How does a protein grip a surface where acidic side chains, which are costly to strip of water, lie beside aromatic rings and prolines? That is the problem posed by this site on the biotin carboxyl carrier protein of acetyl-CoA carboxylase from Saccharopolyspora. Our binder is a nanobody, numbered sequentially rather than by an antibody scheme. All structures and outcomes here are computed, not measured.

Target: MSTVEAQMPGVFYRRPSPEADPYIEPGSVVRPGQTIGLIEVMKTFNEIKAERDCRVSKILLDDGDEVDIGQTMFEVDDV

Starting nanobody: EVQLQASGGGFVQPGGSLRLSCAASGATSSLRAKGWFRQAPGKEREFVSAIKPGVWEIHYYADSVKGRFTISRDNSKNTVYLQMNSLRAEDTATYYCAWGRRSRSEGDYDYWGQGTQVTVSS

Computed backbone of the complex, before any changes:
Amino acid sequence: MSTVEAQMPGVFYRRPSPEADPYIEPGSVVRPGQTIGLIEVMKTFNEIKAERDCRVSKILLDDGDEVDIGQTMFEVDDV
Amino acid sequence: EVQLQASGGGFVQPGGSLRLSCAASGATSSLRAKGWFRQAPGKEREFVSAIKPGVWEIHYYADSVKGRFTISRDNSKNTVYLQMNSLRAEDTATYYCAWGRRSRSEGDYDYWGQGTQVTVSS
């Protein structure tokens, strides 16, 4: 089990817009460069991208949650 | 220290309206959720409504108040409002505002106001 931590402080979102489906769900297998969430900083959305092949086992935040730099957002497993 | 002041309570007849305000002072730059809870005499404090940070302005309401209450905010005044319409006797309670990390659990709120009394009676 490994973690994905926030690289910047801001507001976390699971999806690209309020009307869209989330980028991923618990259990999703993701590839490097795949977008898995957003962090809003000063009204600008920054994509959170997977850095390697992995399975996302837990998503620890929800839409609109405050996130601090270094805070864990996802737990992941090797695939 | 953040201090929260809730105001706008009062006596109102069933079917009436009130607007509660929660003004914050102190260190107020946080991207925190802002919420309202209420407690009637002899009952546990219960969640009423919350608004999350960010441009999407995600709102939550307890089932008992959906369609009657509206939460809003004015970031320039560091103030959160709860517009309460179609008030009922069961809405009688002390209303508390709070700021916290998440939105629906009182355990997630770090700062609490002293509360404002709302009494709905004919």
């Amino acid at each position: 089990m490994s973690t994905v931590e926030a690289q910047m402080p801001g507001v976390f979102y699971r999806r690209p817009s309020p009307e869209a489906d989330p980028y991923i769900e618990p259990g999703s297998v993701v590839r490097p460069g795949q977008t898995i969430g957003l962090i809003e900083v000063m009204k600008t959305f920054n994509e959170i991208k997977a850095e390697r092949d992995c399975r996302v086992s837990k998503i620890l935040l929800d839409d609109g949650d405050e996130v601090d730099i270094g805070q864990t957002m996802f737990e992941v497993d090797d695939v | 220290e953040v201090q929260l002041q809730a105001s706008g309570g009062g006596f109102v007849q069933p079917g009436g309206s009130l607007r509660l305000s929660c003004a914050a002072s102190g260190a107020t730059s946080s991207l925190r959720a802002k919420g309202w809870f209420r407690q009637a005499p002899g009952k546990e404090r219960e969640f009423v409504s919350a608004i999350k940070p960010g441009v999407w302005e995600i709102h939550y309401y307890a089932d008992s108040v959906k369609g009657r209450f509206t939460i809003s905010r004015d970031n320039s005044k560091n103030t959160v409002y709860l517009q309460m319409n179609s008030l009922r006797a069961e809405d009688t309670a002390t209303y508390y505002c709070a700021w916290g990390r998440r939105s629906r659990s009182e355990g997630d709120y770090d700062y609490w106001g002293q509360g404002t009394q709302v009494t709905v009676s004919s």

Is the mutant with valine 55, isoleucine 58 and arginine 101 all changed to tyrosine expected to bind more strongly than the start?

Prediction: No, the start appears stronger. Its Val55 touches target Glu40, Lys43 and Phe45, Ile58 meets target Asp63, and Arg101 pairs with target Asp68. The mutant cannot be placed reliably, so its contacts are unknown.

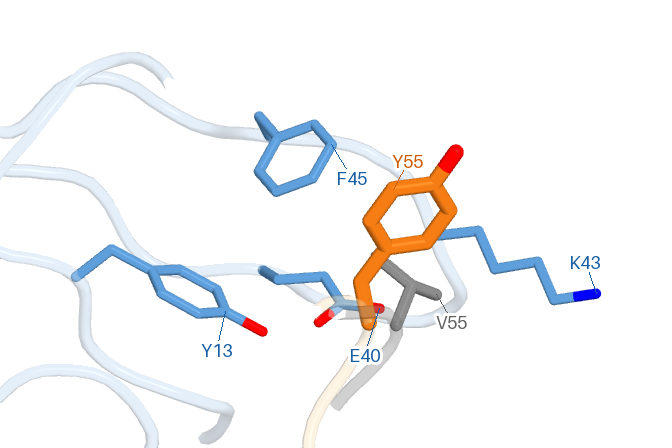
Valine 55 to tyrosine, old side chain gray and new orange, with target Glu40, Lys43 and Phase45 in blue. These views use one predicted model apiece and draw its polar contacts as dashes; a bond that most other predictions lack is treated as absent in the text.

Do valine 55 to tyrosine, glutamate 57 to glycine and arginine 101 to tyrosine strengthen or weaken binding?

Prediction: They strengthen it, and we keep all three. Tyr55 retains the backbone hydrogen bond to target Glu40, while Tyr101 trades the salt bridge for packing against target Glu66. Position 57 makes no lasting contact either way, but removing its negative charge may ease repulsion from this acidic surface.

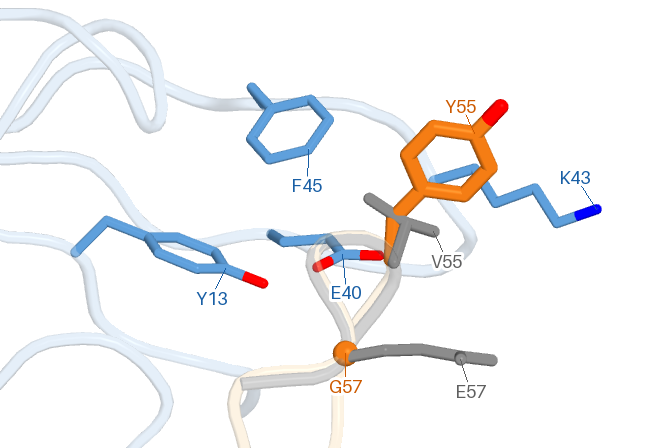
Valine 55 to tyrosine and glutamate 57 to glycine, with target Glu40 and Lys43.

Is affinity gained with isoleucine 58 to tyrosine, serine 103 to glycine and arginine 104 to tyrosine?

Prediction: No, it falls sharply. Of the original residues, only Ile58 steadily touches the target, at Asp63. With no dependable model of the mutant, contacts leave the loss unexplained.

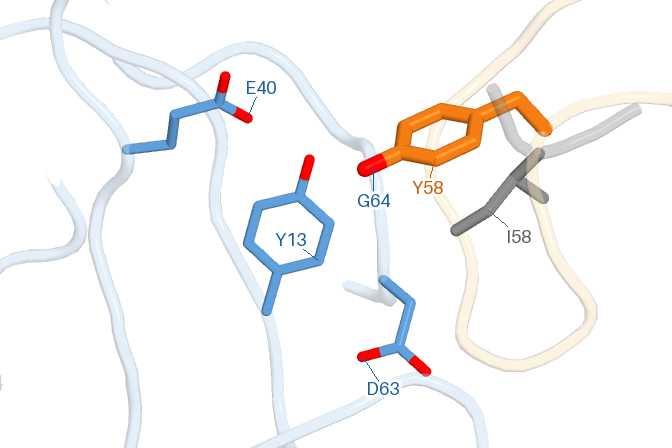
Isoleucine 58 to tyrosine, overlaid on the earlier pose, with target Tyr13 and Asp63.

Do leucine 31 to lysine, proline 53 to threonine and tryptophan 56 to leucine compromise binding?

Prediction: Yes, severely, and no clear binding geometry emerges. Leu31 had touched target Gly10 and Glu66, and Pro53 target Val11. Trp56 had covered target Tyr13, Phe45 and the loop from Arg15 to Pro18, a span probably beyond leucine.

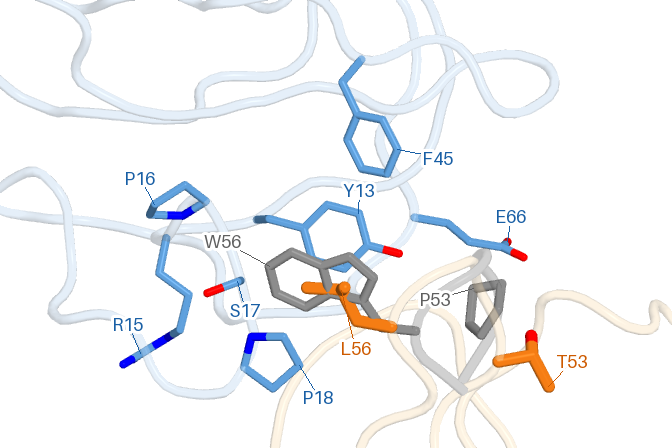
Tryptophan 56 to leucine and proline 53 to threonine, with target Tyr13 and Pro18.

Do serine 29 to tyrosine, arginine 32 to histidine and proline 53 to arginine improve complementarity?

Prediction: No, binding worsens. Arg53 only grazes target Val11, where proline sat snugly, and binder positions 29, 31 and 32 lose contact with target Glu66. A new salt bridge from Arg102 to target Asp68 apparently cannot compensate.

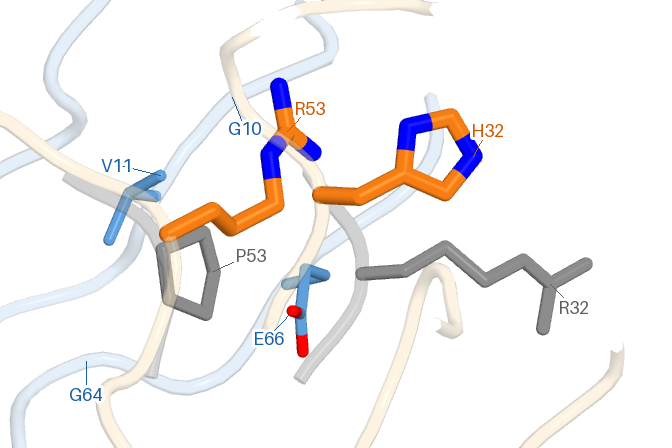
Proline 53 to arginine and arginine 32 to histidine, with target Val11 and Glu66.

Which binds more strongly, the best design so far or its mutant with leucine 31 to tryptophan, proline 53 to valine and glycine 54 to arginine?

Prediction: The best design so far, by a wide margin. Gly54 brushes target Val11, Tyr13 and Glu40, so arginine may not fit, though the mutant's placement is uncertain.

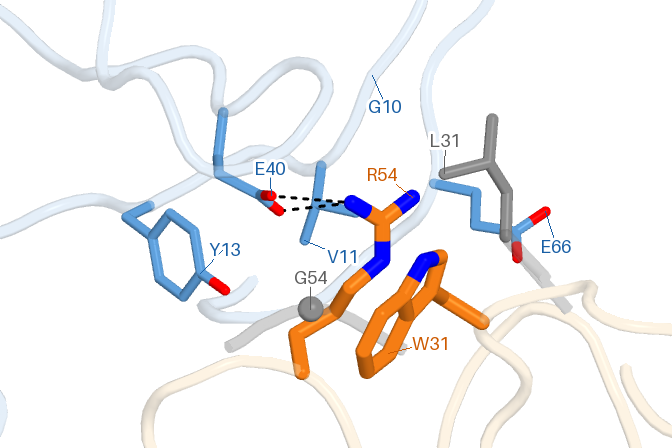
Glycine 54 to arginine and leucine 31 to tryptophan, with target Gly10, Val11 and Tyr13.

Does binding strengthen or weaken with tyrosine 55 to proline, tryptophan 56 to valine and isoleucine 58 to tyrosine?

Prediction: It weakens greatly, leaving no credible complex. Proline lacks an amide hydrogen and could disturb the backbone bond to target Glu40, while valine offers far less surface than tryptophan.

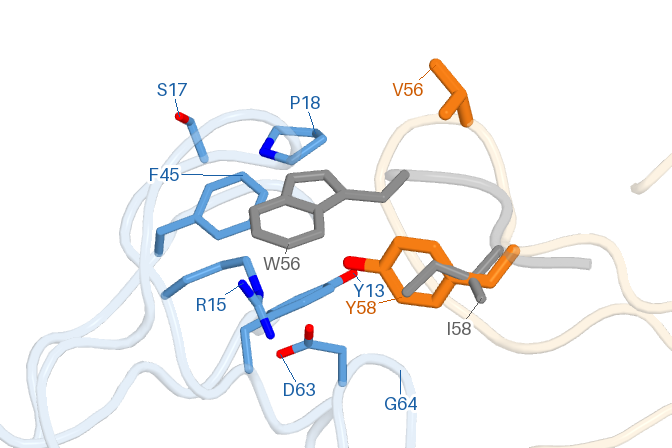
Tryptophan 56 to valine and isoleucine 58 to tyrosine, overlaid on the earlier pose, with target Tyr13 and Asp63.

Do serine 29 to glutamate, proline 53 to lysine and isoleucine 58 to leucine raise affinity?

Prediction: No, it drops steeply, and the geometry is unresolved. Lysine may lose proline's compact fit against target Val11, and Glu29 may repel target Glu66, which the serine skims.

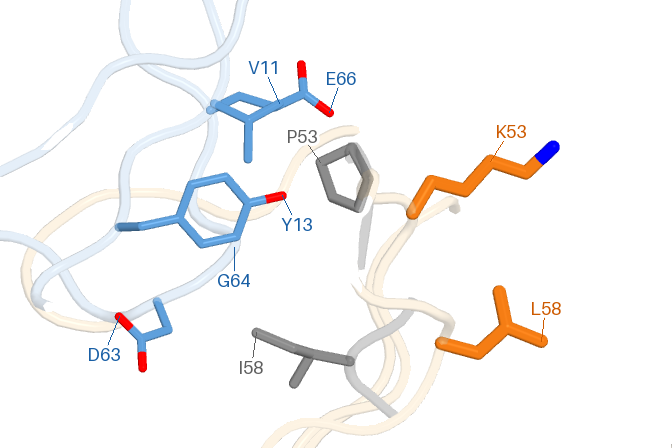
Proline 53 to lysine and isoleucine 58 to leucine, with target Val11 and Asp63.

Is binding compromised by serine 29 to phenylalanine, isoleucine 58 to tyrosine and serine 103 to glycine?

Prediction: No, it becomes much stronger, and these changes carry forward. Tyr58 keeps the contact with target Asp63 and adds the aromatic target Tyr13. Neither Phe29 nor Gly103 steadily touches the target, yet Trp56 now reaches target Leu38, and Arg102 lies against target Asp65 and hydrogen bonds to the backbone of target Glu66. Glycine may let CDR3 settle closer.

The same changes at 58 and 103 fared badly alongside arginine 104 to tyrosine, which suggests that losing Arg104 hurts, that Phe29 helps, or both.

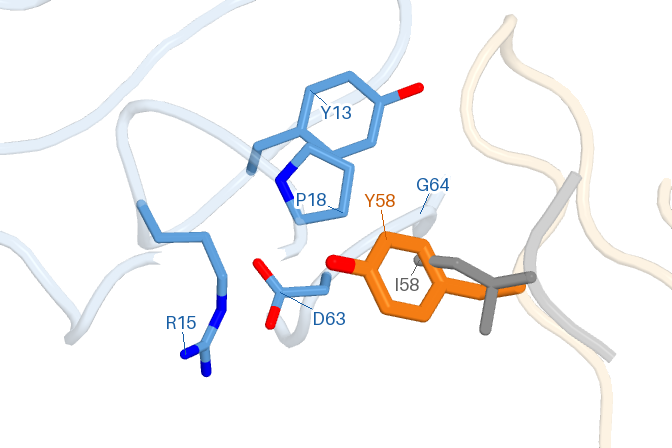
Isoleucine 58 to tyrosine, with target Tyr13 and Asp63.

Is the fit improved by glycine 54 to aspartate, tyrosine 55 to arginine and tryptophan 56 to leucine?

Prediction: No, binding is far worse, with no trustworthy arrangement. Aspartate may repel target Glu40, and both aromatic residues that rested on target Phe45 are gone.

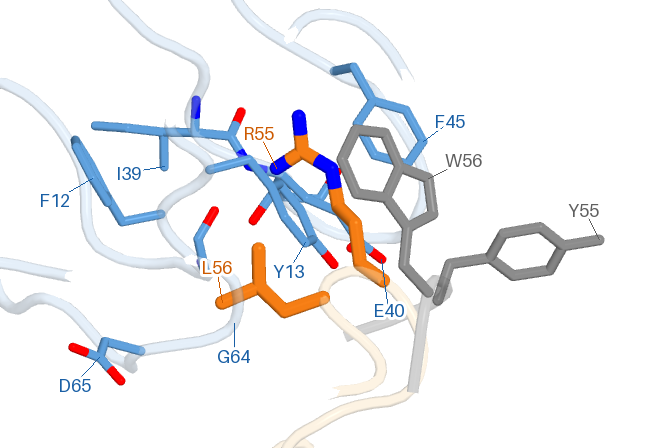
Tryptophan 56 to leucine and tyrosine 55 to arginine, overlaid on the earlier pose, with target Tyr13 and Phe45.

How does the mutant with leucine 31 to asparagine, lysine 52 to tyrosine and proline 53 to valine rank against the best design so far?

Prediction: It appears much weaker, and its position is unclear. Lys52 had formed a salt bridge with target Asp65 and a hydrogen bond to the backbone of target Asp63. Neutral tyrosine cannot replace that charge pairing.

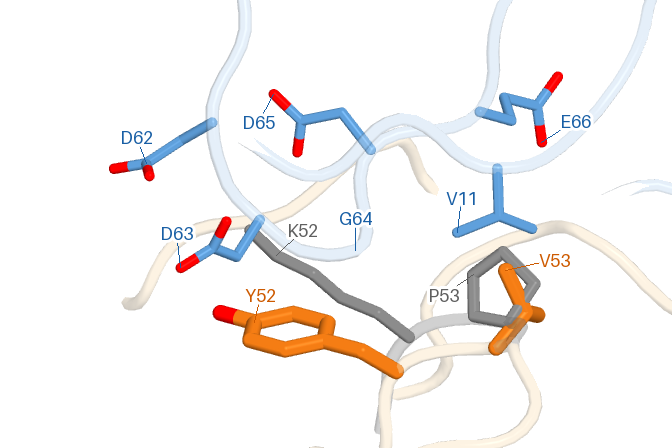
Lysine 52 to tyrosine and proline 53 to valine, with target Val11, Asp63 and Asp65.

Will glycine 54 to leucine, tyrosine 55 to isoleucine and tyrosine 58 to glutamine strengthen or weaken binding?

Prediction: They weaken it markedly. Without a reliable structure, we can only suspect crowding at 54 and lost ring packing against target Phe45 and Tyr13.

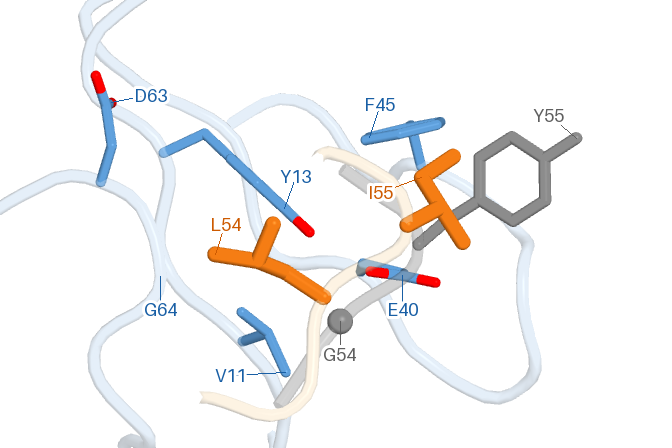
Tyrosine 55 to isoleucine and glycine 54 to leucine, with target Tyr13, Glu40 and Phe45.

Does affinity rise with glycine 54 to leucine, tyrosine 58 to phenylalanine and arginine 102 to phenylalanine?

Prediction: No, it is greatly reduced, and no convincing complex forms. Arg102 had made salt bridges with target Asp65 and Glu66, which phenylalanine cannot do. Bulk at 54 or the missing hydroxyl at 58 may also contribute.

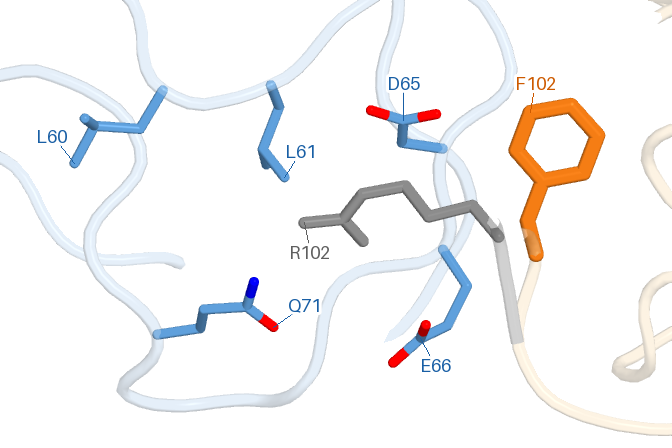
Arginine 102 to phenylalanine, overlaid on the earlier pose, with target Asp65 and Glu66.

Does binding suffer with leucine 31 to methionine, tyrosine 58 to aspartate and arginine 102 to asparagine?

Prediction: Yes, heavily. The new contacts are unknown, but charge is a plausible cause: Asp58 would face target Asp63, while target Asp65 and Glu66 lose a positive partner.

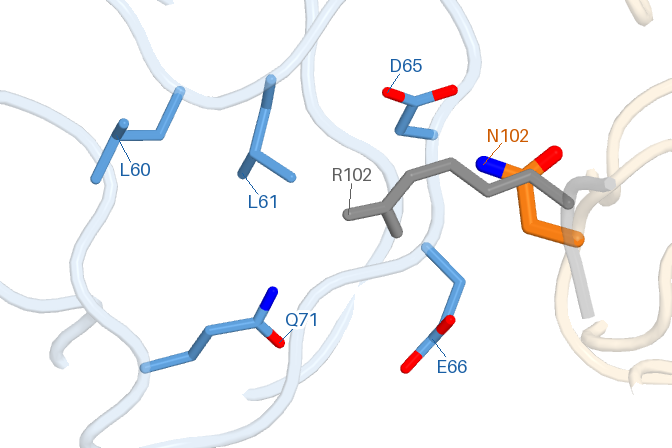
Arginine 102 to asparagine, overlaid on the earlier pose, with target Asp65 and Glu66.

Do glycine 54 to alanine, tryptophan 56 to phenylalanine and tyrosine 58 to glutamate make the surfaces more complementary?

Prediction: No, binding worsens greatly, and the nanobody finds no definite seat. A smaller ring probably covers less of tryptophan's patch, and glutamate may repel target Asp63.

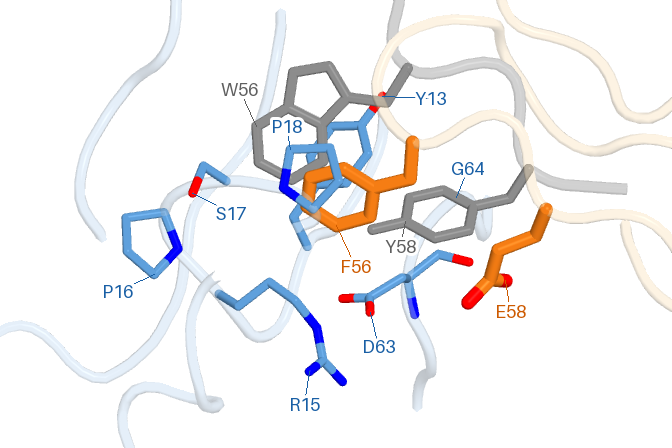
Tryptophan 56 to phenylalanine and tyrosine 58 to glutamate, with target Tyr13, Pro18 and Asp63.

Which holds on better, the mutant with proline 53 to methionine, tyrosine 55 to leucine and tyrosine 58 to isoleucine, or the best design so far?

Prediction: The best design so far is much stronger. Leu55 preserves the backbone bonds to target Tyr13 and Glu40, but Met53 loses target Val11 and Ile58 loses target Tyr13. Trp56 also leaves target Leu38, and target Glu66 loses Tyr101's packing and its backbone bond with Arg102. New contacts with target Val11 by Leu31, and with target Leu60 by Arg102, seem insufficient.

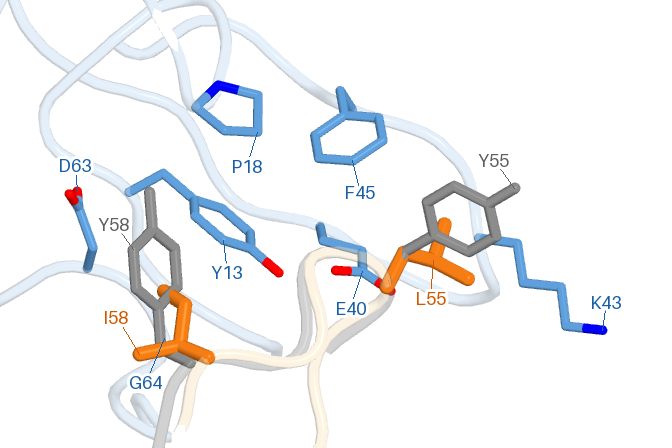
Tyrosine 55 to leucine and tyrosine 58 to isoleucine, with target Tyr13, Glu40 and Asp63.

Is binding strengthened or weakened by leucine 31 to tyrosine, tryptophan 56 to asparagine and arginine 102 to glycine?

Prediction: It is severely weakened, with no settled orientation. The broad indole and the arginine's salt bridges vanish together, and tyrosine may crowd target Gly10.

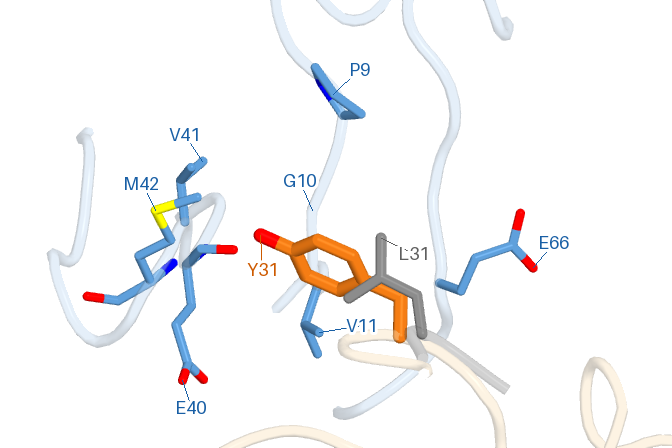
Leucine 31 to tyrosine, overlaid on the earlier pose, with target Gly10 and Val11.

The best design overall, predicted to bind far better than the start and with a confidently modelled interface, combines serine 29 to phenylalanine, valine 55 to tyrosine, glutamate 57 to glycine, isoleucine 58 to tyrosine, arginine 101 to tyrosine and serine 103 to glycine.

Final nanobody: EVQLQASGGGFVQPGGSLRLSCAASGATFSLRAKGWFRQAPGKEREFVSAIKPGYWGYHYYADSVKGRFTISRDNSKNTVYLQMNSLRAEDTATYYCAWGYRGRSEGDYDYWGQGTQVTVSS

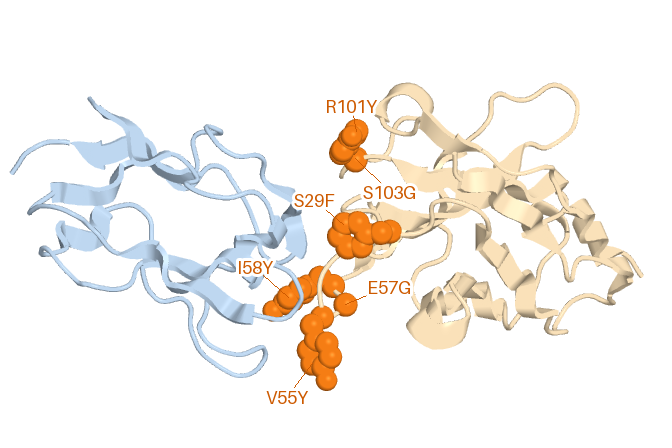
The final complex, target pale blue and binder pale orange, with changed side chains as orange spheres.

So what does this target want? The predictions favor an aromatic CDR2: Trp56 across target Tyr13, Leu38, Phe45 and the Arg15 to Pro18 loop, Tyr58 against target Tyr13 and Asp63, and Tyr55 with its backbone bonded to target Tyr13 and Glu40. They favor compact Pro53 and Gly54 beside target Val11, Leu31 on target Gly10 and Tyr101 on target Glu66. For the target's acidic stretch from Asp63 to Glu66, they favor positive Lys52 and Arg102.

They disfavor shrinking Trp56, replacing Pro53, enlarging Gly54, placing an acid at 58 and removing either positive charge. Because the changes always come in groups, each of these preferences remains an inference.